Mutating a nanobody against a DUF3019 domain-containing protein

An isoleucine in a loop of the target, a DUF3019 domain-containing protein, was the landmark of this site: every CDR of the starting nanobody reached it. All binding outcomes here were predictions drawn from computed structures of the two proteins together, and nothing was measured.

Target sequence: MYFRRWCYLLLAYPGTLLAEAPQEVTALSAIPNTCVALREGRHCYTEVVLSWQQPTIGNYCLRDATSKYIMQCWLKQQHGVFNYAFDSEQSLSFELFDSNTAKVIATTEVKLQWVYQNRQKKRRWRLF

Starting nanobody: EVQLLESGGGEVQPGGSLRLSCAASGFPSTFDVESWYRQAPGKQREWVSTIWNSDEPYYAESVKGRFTISRDNAKNTLYLQMSSLRAEDTAVYYCAKQVGNPGSENFIFKIYWGQGTLVTVKP

A model of the two together, with the target as the first chain:
């Protein structure tokens, strides 16, 4: 009884099961996480897919991290997707929060980048 | 029905102060978030300040340290105390309320807007 379970557990425990911990499912992600505009100071436009996942069923909301504008909430859910029409002249951050406690669970950022930066000293851009 | 009514706008000198009020009526007592926005002539409406459900305040960088958001729940009134006013603060100021209904599986927040109150900072 004791040795049979122990030997079976050894055979059933490949070293790649530690990948469960290091292969973390992102609690909140943005795809793409970068919007590239031609010139600094211009609005950048892109469609961003905001996705979230939690290990437990709960009540979760997605908001703009700066203005606290609520985009959507999910009741008794464990994952969700929101399509965000990014239109900004600056990077934006987003928060997933627990709707019962208002506690922030995760954040993500959509970064704004430019092809032509205000530092016009370089003759060639290597940002691509 | 539901209404948001701003008041307290007017003309002031640079460096002056004003307090805006927004009286709310007809709203259900649910999870909500209250905000101030402003719109200068020829510009898009921009976010100014938000008071979160826990009374935690948030501010745009352009007004941080000069404006204070608060509310009186007994009066159903939102306030914006504006000080050290500048010419660039000249705008129509709107209050806004996001109201959620947690009774659905995916609850949608509905945003309500006031009619606006004009603030003019004389050059």

Numbering ran sequentially along each chain rather than by an antibody scheme. The isoleucine was target I70, and around it lay binder F31 from CDR1, W52 from CDR2, and Q98 and F109 from CDR3. Other CDR3 residues met target Y69, C73, L75 and Q77, while binder W47, T50 and Y58 covered the target loop from T66 to K68. In each round a script mutated the working design, meaning the best binder up to that point.

1. Q98->Y and N106->A, both in CDR3, versus the working design: the variant was predicted to bind far more weakly. Binder Q98 had rested against target Y69 and I70 and hydrogen-bonded to the I70 backbone, whereas N106 only grazed the target around W74. The variant could not be placed reliably. Losing the glutamine's bond was a plausible cause, although the mutations were not separated. Both were dropped.

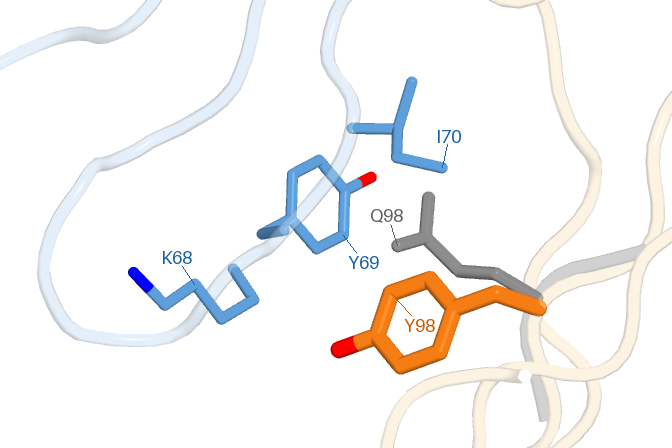
Q98->Y overlaid on the earlier design's pose, with the old side chain gray, the new one orange, and target K68, Y69 and I70 blue. In every panel, a dashed line is a polar contact in that particular model; some don't hold up in repeat predictions, and the text doesn't count them.

2. The W52->F variant, in CDR2, showed poorer predicted binding. The tryptophan had lain across target R63, I70 and F97. The smaller ring may have covered that patch less well in this design, but there was no dependable model of the complex to check that against. W52 stayed.

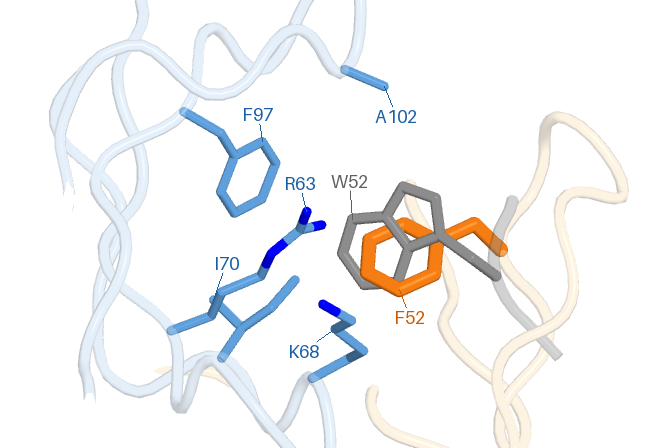
W52->F beside target R63, K68, I70, F97 and A102.

3. Y58->E, in CDR2, came out as a large predicted improvement on the working design. The tyrosine had leaned on target K68, and the glutamate instead formed a salt bridge with target R63. Binder Y37, in the framework, gained a hydrogen bond to the target S67 backbone and a contact with Y69. Binder W47 shifted from target T66 and S67 to K68, and binder F31 let go of target I70. Pairing an acid with the arginine probably drove the gain, perhaps helped by this resettling. E58 was carried forward.

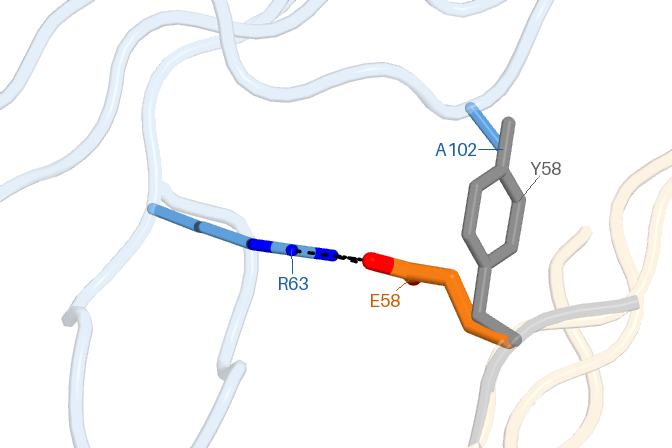
Y58->E with the two binders superposed, near target R63 and A102.

4. Against the working design, E58->Q in CDR2 with E105->S in CDR3 was predicted to make a poorer binder. Neutral Q58 traded the salt bridge for a hydrogen bond to the target A102 backbone. S105 kept the main-chain bond to target L75 but lost the glutamate's bond to Q77. Gains elsewhere, including a main-chain bond from binder F109 to target M71, apparently did not compensate. Either mutation could have contributed, and neither was kept.

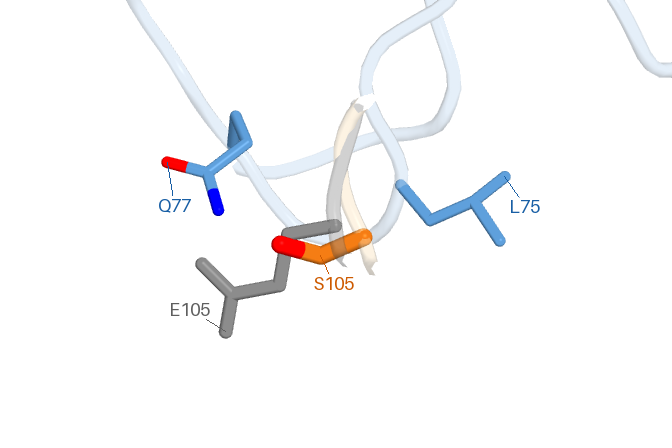
E105->S beside target L75 and Q77.

5. The CDR3 variant N106->H and the working design were predicted to bind about equally. The asparagine by now lay against target W74. Histidine preserved that contact and also touched and hydrogen-bonded to target Q72. The added contacts brought no evident benefit, so N106 remained.

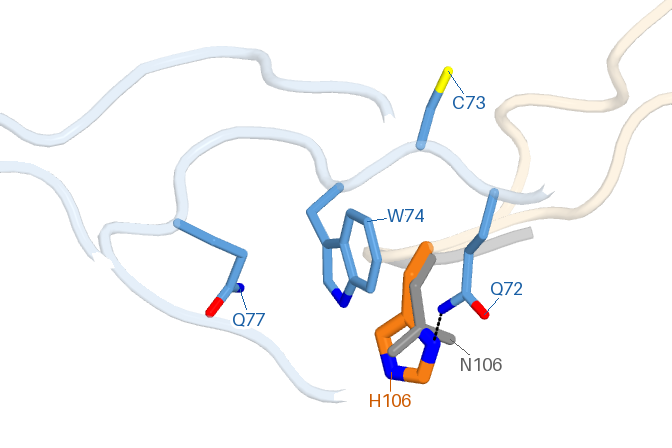
N106->H alongside target Q72, C73, W74 and Q77.

6. The E58->A variant showed far poorer predicted binding. Alanine had neither the reach nor the charge to pair with target R63, and no trustworthy arrangement of the complex emerged. As a lone mutation, this was good evidence that round 3 had profited from adding the carboxylate, beyond simply removing a bulky tyrosine. E58 was retained.

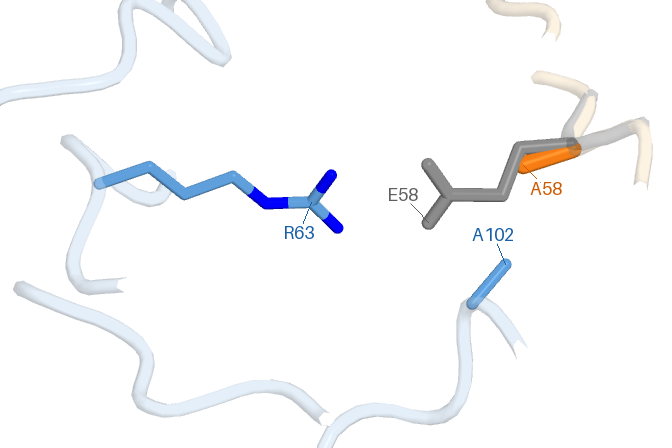
E58->A overlaid on the earlier design's pose, near target R63 and A102.

7. E56->K in CDR2 with N106->R in CDR3 amounted to essentially no predicted change from the working design. E56 had only skimmed target T101 and A102, and lysine settled more fully against them. R106 lay on target W74, as the asparagine had. Neither position formed a salt bridge, which may be why a positive charge was tolerated at both. The pair was not adopted.

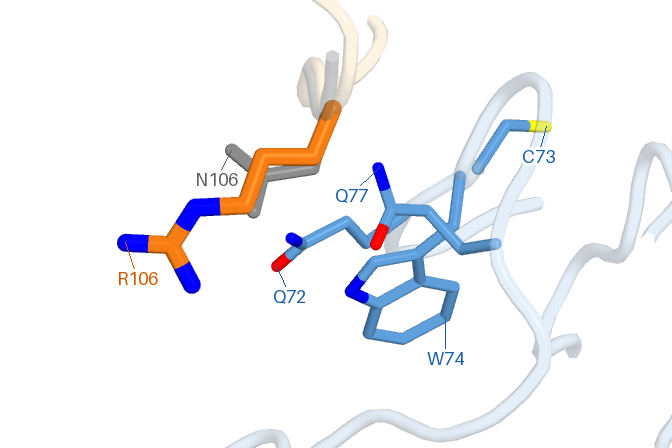
N106->R alongside target Q72, C73, W74 and Q77.

8. Against the working design, E58->R with F109->Y in CDR3 was predicted to leave a far poorer binder. The first mutation put a positive charge where the acid had paired with target R63. The second added a hydroxyl to a ring that had sat on target I70 and C73. The variant found no convincing position on the target. A broken salt bridge and charge repulsion would fit round 6, leaving the tyrosine's share unknown. Both were discarded.

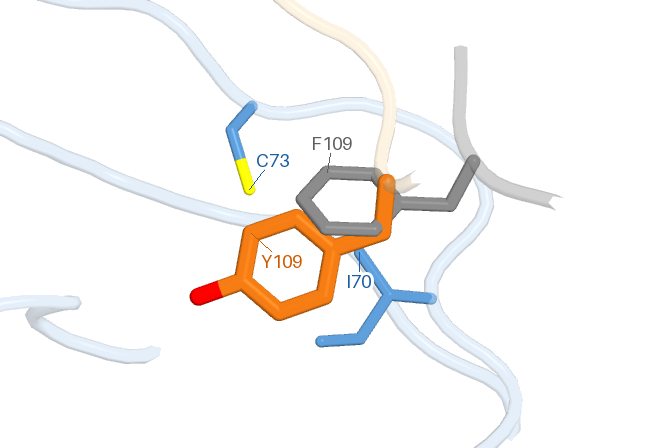
F109->Y beside target I70 and C73.

9. E56->Q versus the working design: the two were expected to bind about the same. Glutamine rested on target A102, where glutamate had made only glancing contact with T101 and A102. As in round 7, this CDR2 acid seemed dispensable, quite unlike the one at binder position 58. The working design was unchanged.

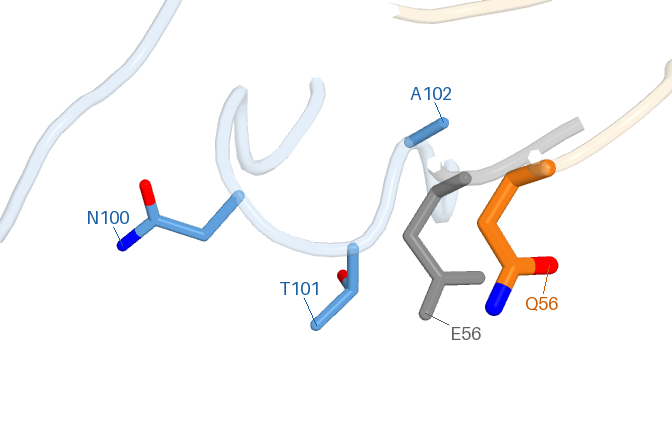
E56->Q near target N100, T101 and A102.

10. The F109->P variant showed better predicted binding. Phenylalanine had touched target I70 and C73. Proline kept only I70, while binder F31 picked up C73. Proline restricts the backbone, so it may have steadied CDR3 in a suitable shape, and its smaller ring may have made room for CDR1. P109 joined the working design.

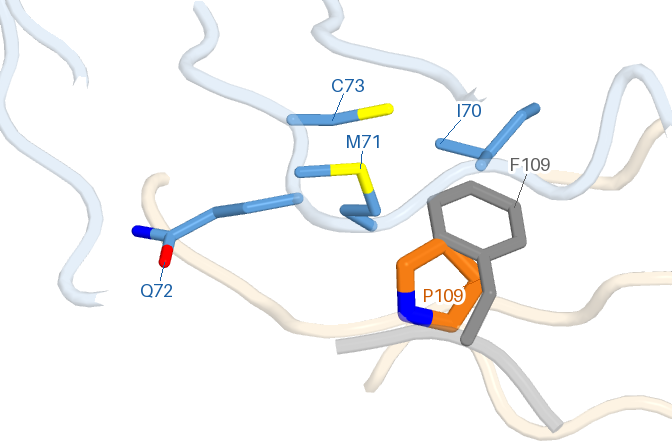
F109->P beside target I70, M71, Q72 and C73.

11. W52->F in CDR2 with E105->P in CDR3 registered as a predicted improvement on the working design. F52 held on to target F97 and A102 but gave up the tryptophan's contact with I70. Binder E105 by then bonded to the target only through its main chain, at L75, and proline kept that bond, presumably through its carbonyl, while perhaps stiffening the loop. W52->F alone had fared worse in round 2, so either the proline outweighed its cost or the intervening mutations had changed what position 52 needed. Both mutations were carried forward.

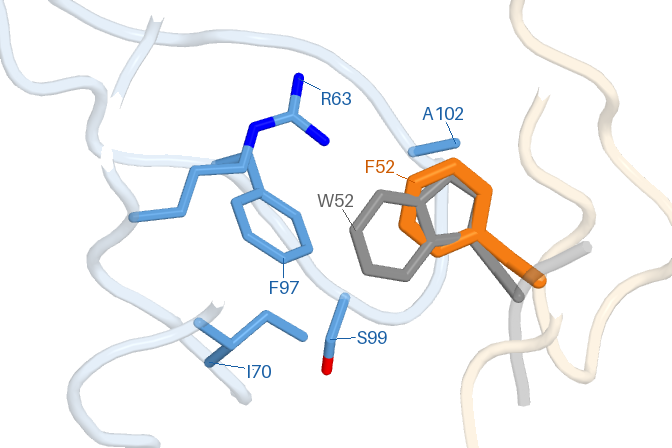
W52->F among target R63, I70, F97, S99 and A102.

12. Against the working design, I108->R with I111->L, both in CDR3, was predicted to leave binding much as it was. Position 108 exchanged its contact with target Q72 for one with F82, and the binder F107 backbone gained a hydrogen bond to target Q72. Leucine covered target Y69 as the similarly hydrophobic isoleucine had. These looked like even trades, and neither was kept.

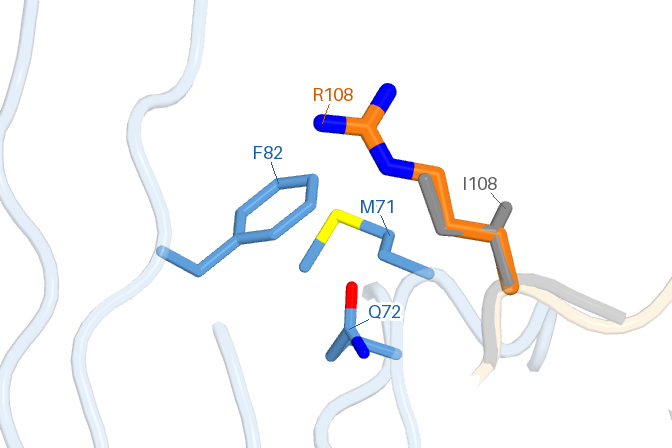
I108->R near target M71, Q72 and F82.

13. With S54->Q in CDR2 and F107->L in CDR3, the variant was predicted to bind far more weakly than the working design. Serine had hydrogen-bonded to the target N100 backbone, whereas the longer glutamine found no lasting partner. L107 retained the main-chain bond to target C73 and the contact with L75, but no longer pressed against C73 as the ring had. Binder F31 also lost target I70, and binder Q98 its bond to the target K68 backbone. The loosening thus seemed to spread to the central loop, though it could not be pinned on either mutation. Both were rejected.

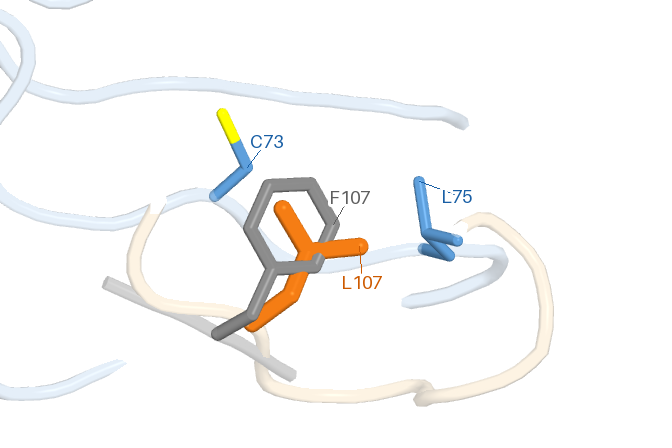
F107->L beside target C73 and L75.

14. The E56->I variant showed roughly unchanged binding in the model. The glutamate was touching target A102, and isoleucine extended that contact to T101. Basic, neutral polar and hydrophobic replacements had now all made little difference, suggesting a permissive spot at the rim of the interface. E56 stayed.

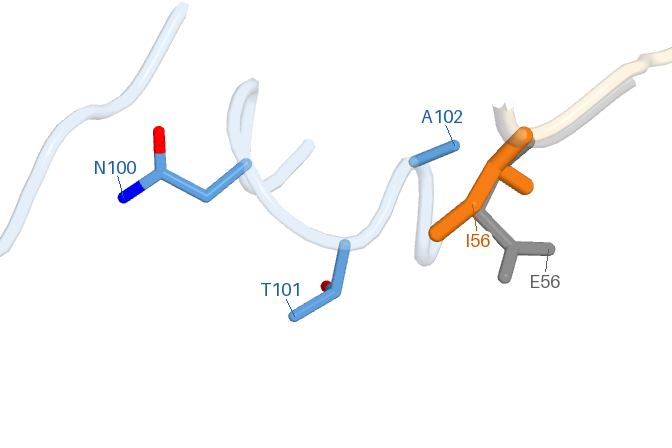
E56->I near target N100, T101 and A102.

15. F52->E in CDR2 with F107->L in CDR3 marked a large predicted regression from the working design. F52 had lain against target F97 and A102, and F107 against target C73 and L75. Without these rings the binder had no well-defined placement. A carboxylate facing a nonpolar patch was likely costly, but F107->L had also featured in round 13, so the cause remained ambiguous. Both phenylalanines were retained.

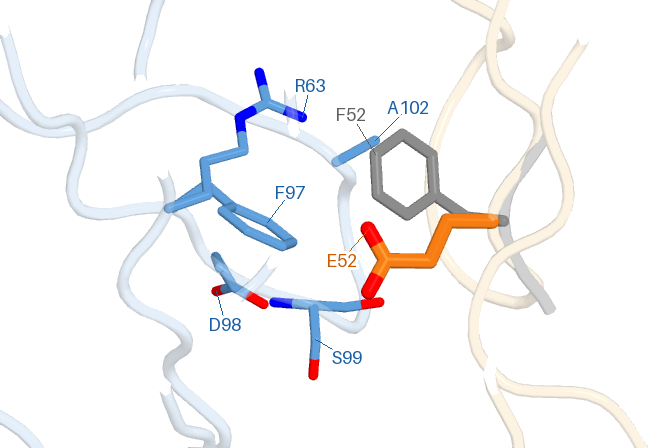
F52->E overlaid on the earlier design's pose, among target R63, F97, D98, S99 and A102.

16. Against the working design, V33->F in CDR1 was predicted to give about as good a binder. Valine had touched only target I70, while phenylalanine also reached C61, C73, F97 and S99. Binder F31, however, lost target C61, I70 and C73 and picked up L75, and binder F52 gained target S99. The new ring appeared mostly to take over surface that its neighbor had already covered. V33 was left in place.

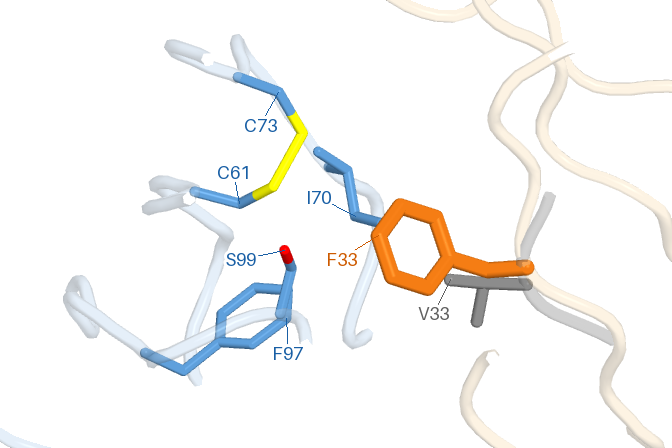
V33->F among target C61, I70, C73, F97 and S99.

The best design overall was the one from round 11, carrying W52->F, Y58->E, E105->P and F109->P. It was predicted to bind far better than the starting nanobody, and its interface was modeled with confidence.

Final nanobody: EVQLLESGGGEVQPGGSLRLSCAASGFPSTFDVESWYRQAPGKQREWVSTIFNSDEPEYAESVKGRFTISRDNAKNTLYLQMSSLRAEDTAVYYCAKQVGNPGSPNFIPKIYWGQGTLVTVKP

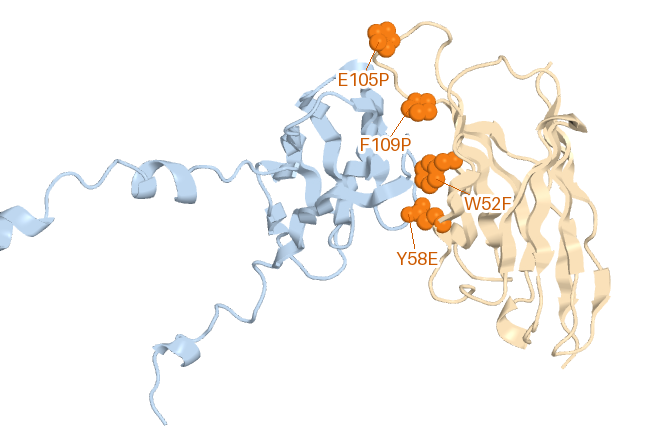
The whole final complex, with the target pale blue, the binder pale orange, and side chains that differ from the start as orange spheres.

What the predictions favored most clearly was an acid at binder position 58, paired with target R63. Glutamate did far better there than tyrosine or alanine, and the variants with glutamine or arginine also lost ground, each alongside another mutation.

The favored interface also had nonpolar cover over the target loop, with binder F31, V33 and P109 on target I70, and binder Y37, I111 and W113 on target Y69. Aromatic rings flanked it, binder F52 on target F97 and A102, and binder F107 on target C73 and L75. Polar side chains held the target backbone: binder Y37 at S67, Q98 at K68 and I70, and S54 at N100. Many of these roles rested on the modeled contacts or on paired mutations alone. In CDR3, the predictions favored proline at 109 and, together with F52, at 105, with the main-chain bonds to target C73 and L75 intact.

The changes to avoid, on these predictions, were removing or reversing the charge at binder position 58 and, less certainly, a bulky ring at 98, an acid at 52, a longer side chain at 54 or loss of the ring at 107. Binder positions 33, 56, 106, 108 and 111 tolerated the substitutions tried, but extra contacts there brought no predicted gain in binding.